The target is a DUF7344 domain-containing protein from Halobacteriales, and the binder is a 73-residue minibinder; both are numbered sequentially.

Target sequence, possibly one domain of the full protein: MESMILRSRGSRVTDGQTTDARATDSEFSGSESRGEALAGLLSDPHCRYLLAYLRENANPVSVTEAVQYVVAEVTDTTPEDAPEDVQRRVRTWFHHGQLPALDDHGVIEFDPESGTVTLVTDPEGNR

Starting binder sequence: PPDLNIRLKLSNGIFFRLADFELIEQVGDVYVYYKVIGDYRIIFILFEGKWPAAVRDKDGRIFFYPNVEPVRQ

The predicted pose of the binder on its target:
Amino acid sequence: MESMILRSRGSRVTDGQTTDARATDSEFSGSESRGEALAGLLSDPHCRYLLAYLRENANPVSVTEAVQYVVAEVTDTTPEDAPEDVQRRVRTWFHHGQLPALDDHGVIEFDPESGTVTLVTDPEGNR
Amino acid sequence: PPDLNIRLKLSNGIFFRLADFELIEQVGDVYVYYKVIGDYRIIFILFEGKWPAAVRDKDGRIFFYPNVEPVRQ
Repeated sequence: MESMILRSRGSRVTDGQTTDARATDSEFSGSESRGEALAGLLSDPHCRYLLAYLRENANPVSVTEAVQYVVAEVTDTTPEDAPEDVQRRVRTWFHHGQLPALDDHGVIEFDPESGTVTLVTDPEGNR
Repeated sequence: PPDLNIRLKLSNGIFFRLADFELIEQVGDVYVYYKVIGDYRIIFILFEGKWPAAVRDKDGRIFFYPNVEPVRQ
């Protein structure tokens, strides 16, 4: 079963037969795409609400509290009425996707063991 | 559960077969799929009908792809 072949230094991964991944390897590993990746993160309203919460509250903030606020905003409810099932889904998504990515870009510090986040560098450029 | 007989195409044109990935977590209708390919760790997350992806390279840098196109077959 073939998956996308990713070139890394020393490309030891077996070449896939479904596409010529080599033609896109530089784009995939793309050094310039780091800026595009951050822009993609920041275009997501969940990410934008997370950062707004971190600006307004003492850090570190528990991921559970931040997710409650974010879900309230995206569902147009109060935090008290934020749907629990949506909170669990968003928390799972944050844990595996957005929070590690924001941490890697230096925007936040994410501690998955304690379930906390801290704003490090606000990408908005305004203080 | 999602249909494993799909390909997930990143916005940069690279695609993956979902069937090659391992389901490592499910919470409600959110599914987290994971695969190591060479030096890369790739996560696809089914979330609200979409397939955002995070690709981590050997240096720990993460490339986030919010717009993934699922393609049948």

The structures and the changes in binding described here are all computed by a structure prediction model; none has been measured in the laboratory.

The first design combines Ile14→Ser with Tyr65→Phe. In the starting binder, Ile14 lies on strand 2 and packs against Met4 and Phe28 of the target, while Tyr65, on strand 7, makes only slight contact with Phe28. Once the two mutations are introduced, the predicted interaction between binder and target persists essentially unaltered, and the starting binder remains the working design. Ser14 has no steady contact with the target, whereas Phe65 now packs against Phe28. A plausible reading is that the apolar contact lost at one position is offset by the aromatic contact gained at the other, although the pair cannot be separated here.

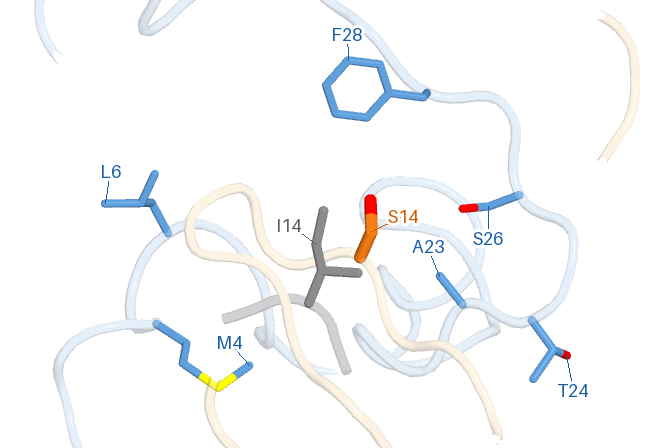
Ile14→Ser, with the old side chain in gray, the new one in orange and target residues including Met4 and Phe28 in blue. The close-ups each come from a single predicted structure, whose polar contacts are dashed; the discussion ignores those that don't recur across predictions.

The next design carries Arg7→Phe and Val27→His. Arg7, on strand 1, has only a marginal contact with Thr18 of the target; Val27, on strand 3, packs against target residues Arg88 and Thr92. If the binder takes on both mutations, its engagement with the target is predicted to be severely impaired, and the working design is retained. Phe7 finds no steady partner, and His27 keeps Thr92 but loses Arg88. The more polar histidine probably suits this packed position less well than valine, though Arg7→Phe may contribute.

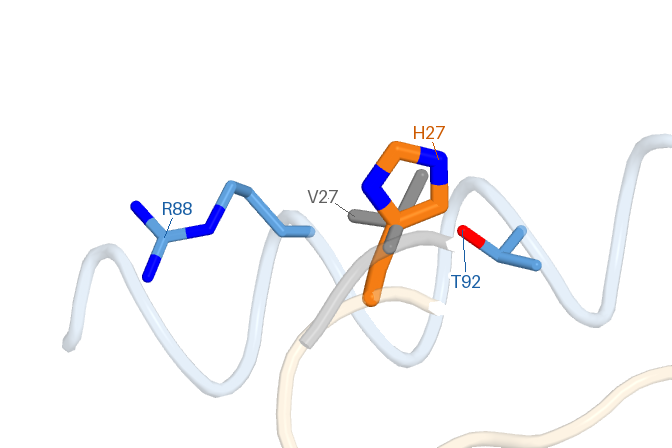
Val27→His, shown with Arg88 and Thr92 of the target.

Position 14 is then revisited with Ile14→Thr, together with Asp29→Lys. Ile14 still packs against Met4 and Phe28, and Asp29, in a loop, forms a salt bridge with Arg89 of the target. Carrying this pair, the binder is predicted to bind worse than the working design, which stands. The Thr14 side chain hydrogen-bonds to the backbone of Glu27 and packs against that residue, but Lys29 retains only a weak contact with Arg89. Placing a positive charge where a negative one had paired with arginine is the likeliest cause, and new contacts from Ile24, Ile43 and Ala54 to the target's Met4 and Leu6 do not compensate.

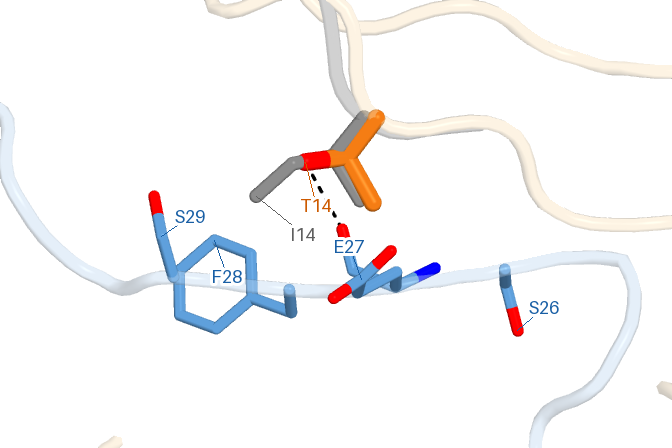
Ile14→Thr, with the old binder laid onto the new pose, near Glu27 and Phe28 of the target.

The following design pairs Glu22→Lys with Tyr65→Phe. Glu22, on strand 3, has no steady contact with the target, and Tyr65 again touches Phe28 only lightly. Once these mutations are introduced, the predicted interaction between binder and target strengthens, and both are carried forward into the working design. Lys22 remains without a steady contact, while Phe65 packs against Phe28. The less polar phenylalanine may suit this aromatic neighbor better, but the pose also shifts, and the contribution of Glu22→Lys is not isolated.

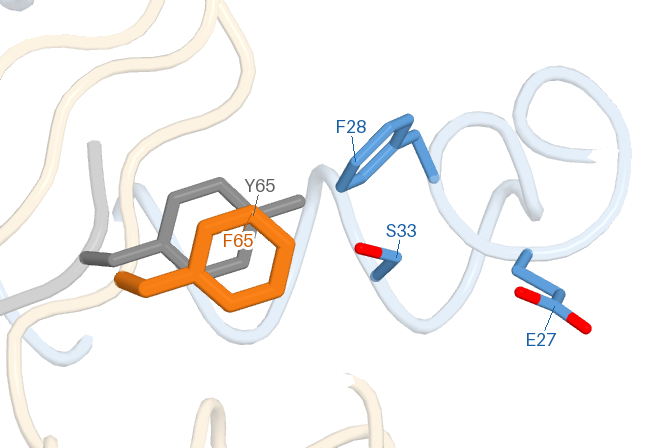
Tyr65→Phe, with Glu27, Phe28 and Ser33 of the target.

Asn12→Lys and Arg61→Asp come next. The side chain of Asn12, in a loop, hydrogen-bonds to the backbone of the target's Glu27. Arg61, on strand 7, packs against Arg34 of the target despite their like charges. If the binder takes on the two mutations, its engagement with the target is predicted to be severely impaired, so neither is kept. Lys12 loses the hydrogen bond. Asp61 gains a salt bridge with Arg34 but also lies near Asp104, whose like charge may work against it. The favorable pairing is evidently not enough to rescue the combination.

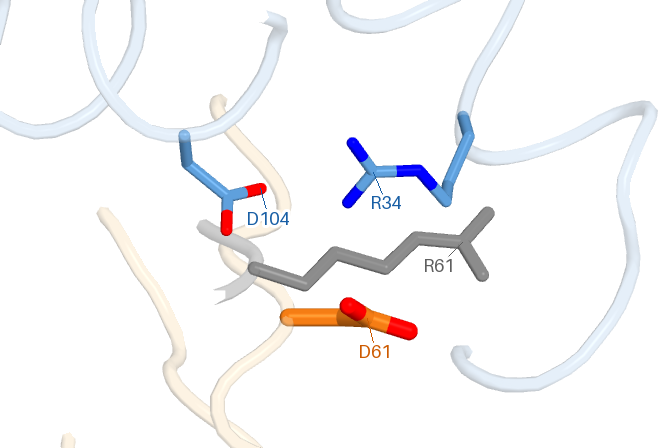
Arg61→Asp, with Arg34 and Asp104 of the target.

A further design introduces Leu10→Ile and Phe47→Tyr. Leu10, on strand 1, makes slight contact with Phe28, whereas Phe47, on strand 5, packs against His46, Val90 and Trp93 of the target. Carrying both mutations, the binder is predicted to bind worse than the working design, which is unchanged. Ile10 packs against Phe28, and Tyr47 exchanges His46 for Arg89 while keeping Val90 and Trp93. Elsewhere, Ile14 loses Phe28 and Glu48 loses a hydrogen bond to His46. Tyrosine's added polarity may be less welcome beside the apolar Val90, but the evidence does not single out either mutation.

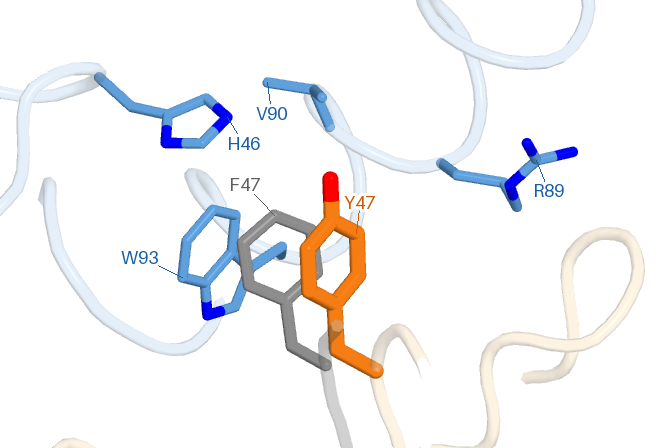
Phe47→Tyr, with His46, Arg89, Val90 and Trp93 of the target.

Attention returns to the loop with Asp29→Ala, joined by Val32→Ile. Asp29 holds its salt bridge with Arg89, and Val32, on strand 4, packs against His96 of the target. Once the pair is introduced, the predicted interaction between binder and target weakens greatly, and the working design is kept. Ala29 scarcely contacts Arg89, while Ile32 packs against both Thr92 and His96. Since the larger side chain at position 32 gains a contact, the loss of the charge pair at position 29 is the more likely source of the damage.

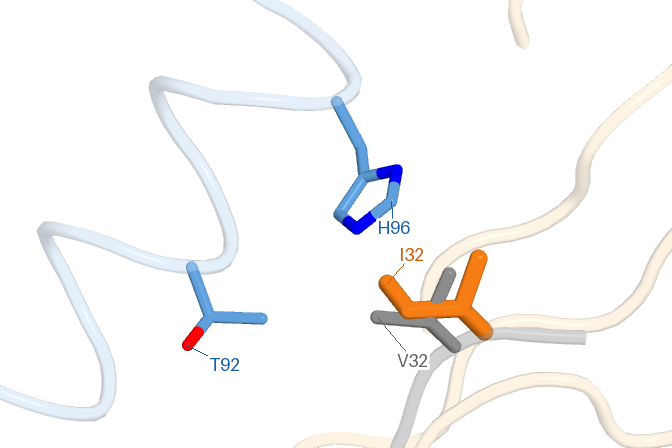
Val32→Ile, with Thr92 and His96 of the target.

The next design joins Val55→Ile to Phe64→Tyr. Val55, on strand 6, packs against Phe28; Phe64, on strand 7, packs against Leu41, Trp93 and Ala101 of the target. If the binder takes on these mutations, its engagement with the target is predicted to be enhanced, and both enter the working design. Ile55 still packs against Phe28, and Tyr64 exchanges Trp93 for Gly97 while holding Leu41 and Ala101. Both replacements preserve packing, with isoleucine offering somewhat more apolar bulk, but the contacts do not show which mutation matters more.

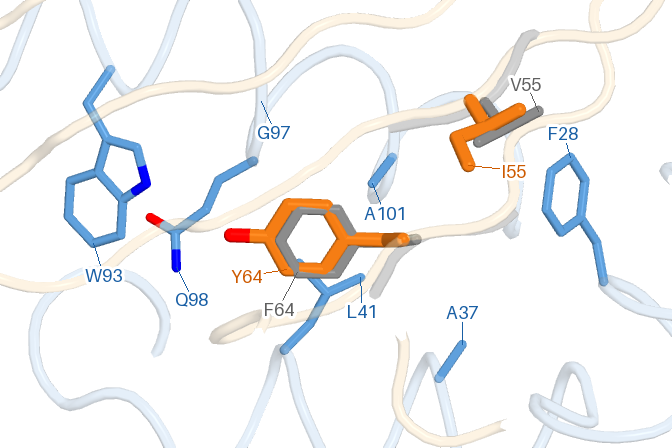
Phe64→Tyr and Val55→Ile, with target residues including Phe28, Leu41, Gly97 and Ala101.

Val36→Gln is tested alone. Val36 lies on strand 4 and has no steady contact with the target. Carrying this mutation, the binder is predicted to bind much like the working design, which remains as it is. Gln36 also lacks a steady contact, although the backbone of Ile62 gains a hydrogen bond to Arg34 as the pose shifts. The result is consistent with a position that contributes little directly to binding.

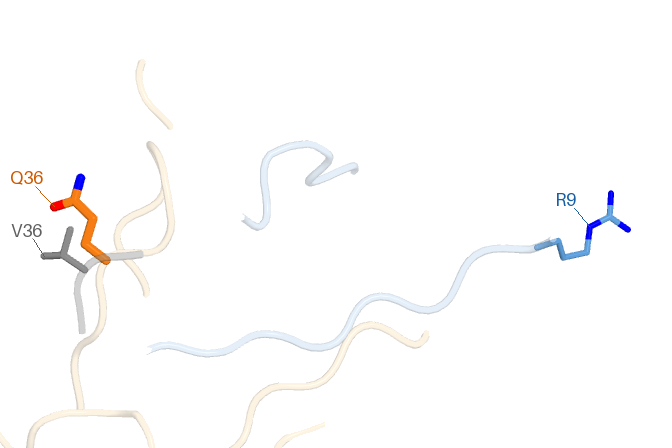
Val36→Gln, with Arg9 of the target.

Asp20→Glu and Tyr64→Ala form the following design. Asp20, in a loop, has no steady contact with the target, while Tyr64 packs against Leu41, Gly97 and Ala101. Once both mutations are introduced, the predicted interaction between binder and target weakens greatly, and the working design is retained. Ala64 keeps only a faint contact with Ala37, and Glu20 approaches the target's own Asp20, a residue of like charge. The loss of the large aromatic side chain is probably the main cause, with the possible repulsion a secondary one.

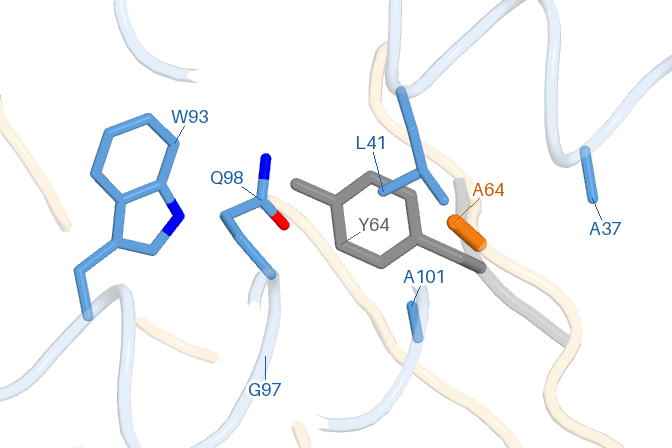
Tyr64→Ala, with target residues including Ala37, Leu41, Gly97 and Ala101.

Val30→Tyr and Lys35→Gln then affect two positions on strand 4. Val30 packs against Arg89 and Thr92 of the target; Lys35 has no steady contact with it. If the binder takes on the pair, its engagement with the target is predicted to be severely impaired, and the working design stands. The model does not settle on a reliable arrangement of the complex, so no new contacts can be read. The much larger tyrosine may be too bulky for the space that valine occupies, but this remains a guess.

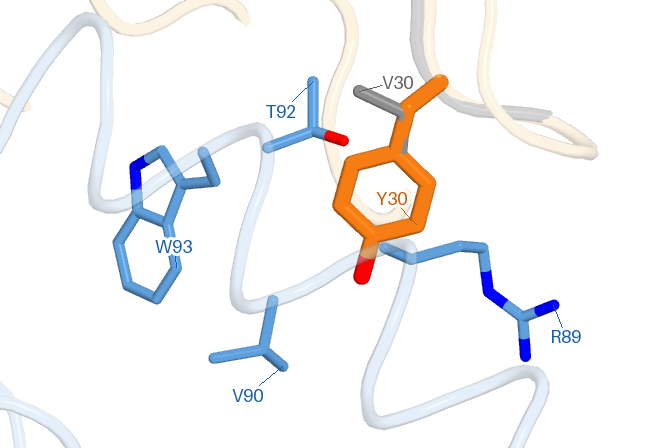
Val30→Tyr, laid onto the earlier design's pose, with Arg89, Val90, Thr92 and Trp93 of the target.

Another single mutation, Glu48→Ile, replaces a loop residue with a slight contact to His46 of the target. Carrying it, the binder is predicted to bind worse than the working design, so Glu48 is kept. Ile48 has no steady contact, and Arg61 no longer packs against Arg34. An apolar side chain gives up whatever polar or charge-based attraction glutamate may have had for the histidine, which may explain part of the loss.

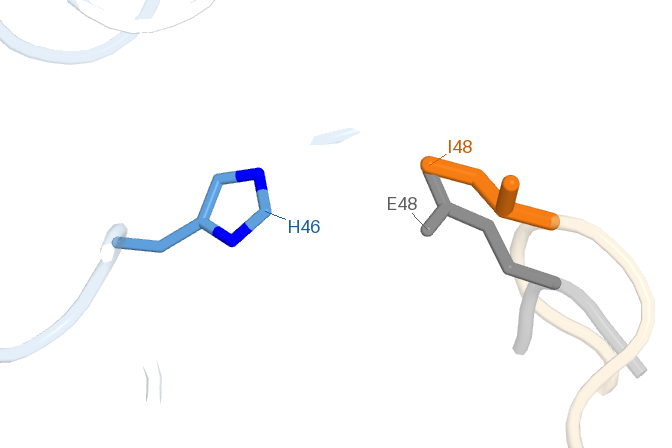
Glu48→Ile, with His46 of the target.

The next design contains Phe16→Leu and Glu25→Tyr. Phe16, on strand 2, has no steady contact with the target in the working design, whereas Glu25, on strand 3, hydrogen-bonds to His96. Once the mutations are introduced, the predicted interaction between binder and target weakens greatly, and neither is adopted. Again the modelled complex is too uncertain for its contacts to be interpreted. Replacing glutamate removes a negative charge beside His96, a plausible contributor, but the effect of Phe16→Leu cannot be excluded.

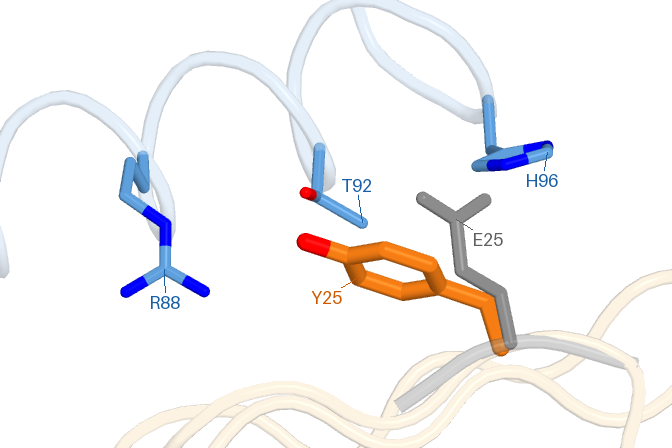
Glu25→Tyr, laid onto the earlier design's pose, with Arg88, Thr92 and His96 of the target.

Position 47 is examined again in Phe47→Met, accompanied by Lys35→Gln. Phe47 now packs against Arg89, Val90 and Trp93, and Lys35 is still without a steady contact. If the binder takes on both mutations, its engagement with the target is predicted to be impaired, and the working design is unchanged. Met47 retains Val90 and Trp93 but loses Arg89, while Tyr40 loses its hydrogen bond to the backbone of the target's Asp25. Methionine is apolar but not aromatic, which may make it a poorer partner for this surface.

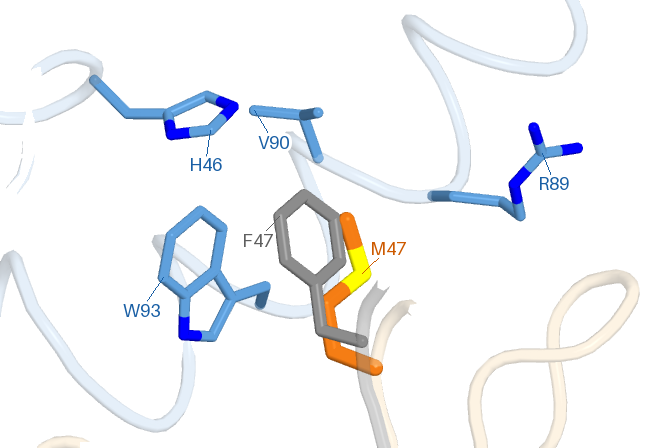
Phe47→Met, with His46, Arg89, Val90 and Trp93 of the target.

Phe15→His is made alone on strand 2, where Phe15 packs against Met4 of the target. Carrying this mutation, the binder is predicted to bind much like the working design, which is retained. His15 has no steady contact with the target. The packing against Met4 therefore appears to add little, although the shift in pose may mask a small loss.

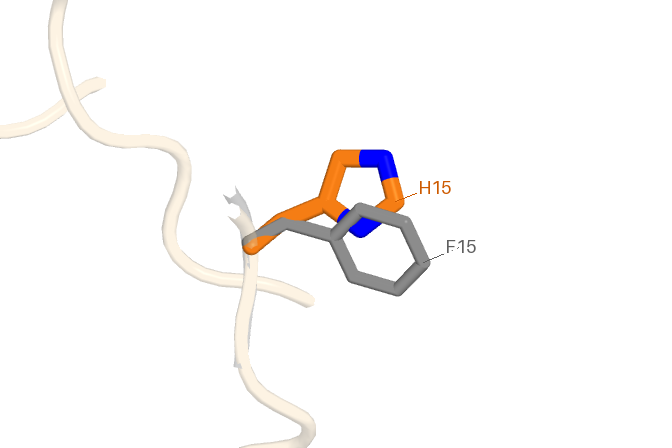
Phe15→His, with the old binder laid onto the new pose; no target residue is close enough to be drawn.

Pro52→Tyr, also a single mutation, lies on strand 6, where Pro52 packs against Trp93 of the target. Once it is introduced, the predicted interaction between binder and target strengthens, and Tyr52 joins the working design. Tyr52 packs against the same tryptophan. An aromatic side chain probably suits this aromatic partner better than proline does, and here no second mutation clouds the comparison.

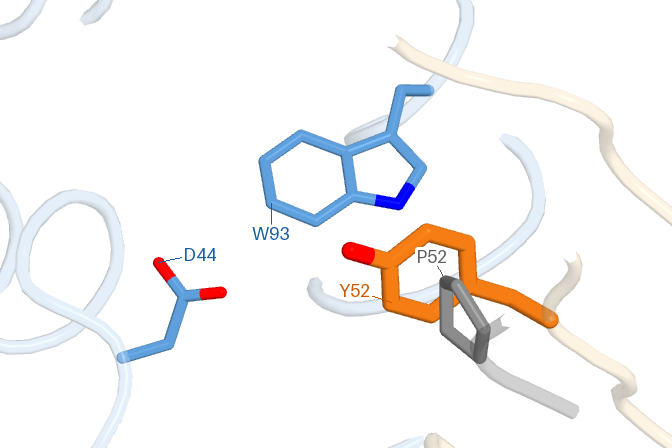
Pro52→Tyr, with Asp44 and Trp93 of the target.

Val32→Ile then returns, this time with Arg17→Asn. Val32 packs against His96, and Arg17, on strand 2, has no steady contact with the target. If the binder takes on this pair, its engagement with the target will likely be preserved, and the working design stays in place. Ile32 again adds Thr92 to its packing against His96, but Glu25 loses its own packing against Thr92. One contact may simply replace the other. The result also makes Val32→Ile a less likely cause of the earlier large loss alongside Asp29→Ala.

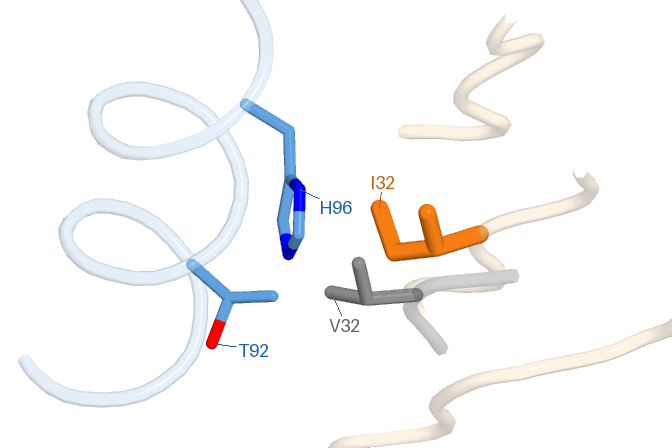
Val32→Ile, with Thr92 and His96 of the target.

Arg17→Gln and Ile43→Phe follow. Arg17 still has no steady contact, and Ile43, on strand 5, touches His96 only lightly. Carrying both mutations, the binder is predicted to bind much like the working design, which is not replaced. Gln17 comes only marginally near the target's own Gln17, and Phe43 gains nothing firmer with His96. Tyr64 acquires a hydrogen bond to Gln98 and packing against Ala37, yet the prediction does not improve, and the contacts do not explain why.

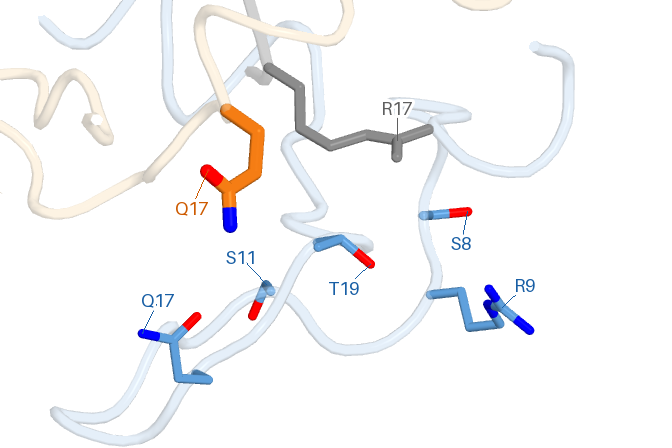
Arg17→Gln, with target residues including Arg9, Gln17 and Thr19.

Arg61→Gln and Phe65→Met alter two positions on strand 7. Arg61 packs against Arg34 despite their like charges, and Phe65 packs against Phe28. Once the pair is introduced, the predicted interaction between binder and target persists essentially unaltered, and the working design is kept. Gln61 still packs against Arg34, and Met65 against Phe28. Retaining both contacts with uncharged or apolar side chains may be why little changes.

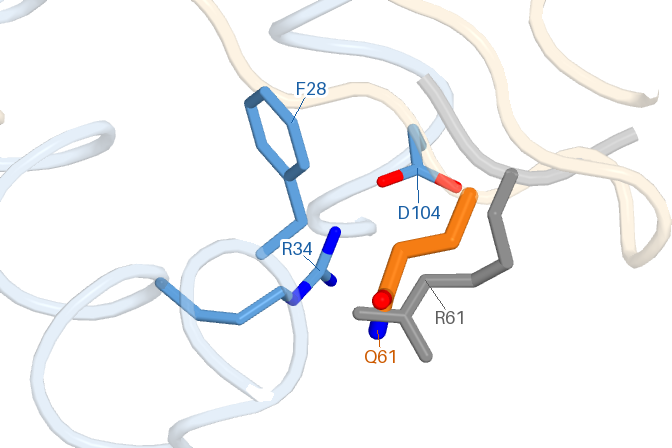
Arg61→Gln, with Phe28, Arg34 and Asp104 of the target.

The best design overall is therefore the one completed by Pro52→Tyr. It carries Glu22→Lys, Val55→Ile, Phe64→Tyr, Tyr65→Phe and Pro52→Tyr, and its predicted binding is far better than that of the starting binder.

Final binder sequence: PPDLNIRLKLSNGIFFRLADFKLIEQVGDVYVYYKVIGDYRIIFILFEGKWYAAIRDKDGRIFYFPNVEPVRQ

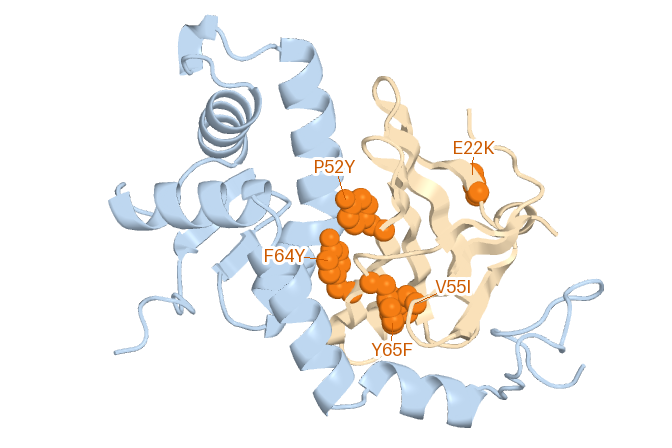
The whole final complex, with the target in pale blue, the binder in pale orange and the side chains that differ from the start as orange spheres.

Taken together, the predictions favor a binder that offers this target a broad apolar and aromatic face, edged by a few well-placed charges. Around Trp93, they favor an aromatic residue at position 52, the clearest single lesson, and phenylalanine at position 47, where tyrosine and methionine both accompany losses. Position 64 appears to need a large aromatic side chain to pack against Leu41, Gly97 and Ala101; alanine coincides with a large loss. Near Phe28, isoleucine at position 55 and phenylalanine at position 65 belong to improved designs, though neither is proven alone, and methionine at 65 seems tolerable. Valine is the safer choice at positions 27 and 30, which face Arg88, Arg89 and Thr92, while position 32 accepts valine or isoleucine beside His96. Among the charged positions, Asp29 should be kept opposite Arg89, since both its replacements accompany weaker predicted binding, and Glu25 is best left beside His96. Glu48 also merits keeping, as its replacement by isoleucine alone is unfavorable. Position 61 seems to tolerate arginine or glutamine, but aspartate, close to Asp104, is a risk. Positions 15, 17 and 36 appear more permissive to the polar replacements tried. The designs to avoid, on these predictions, are those that strip aromatic bulk from the surface around Trp93 and Leu41, or that remove the negative charge facing Arg89.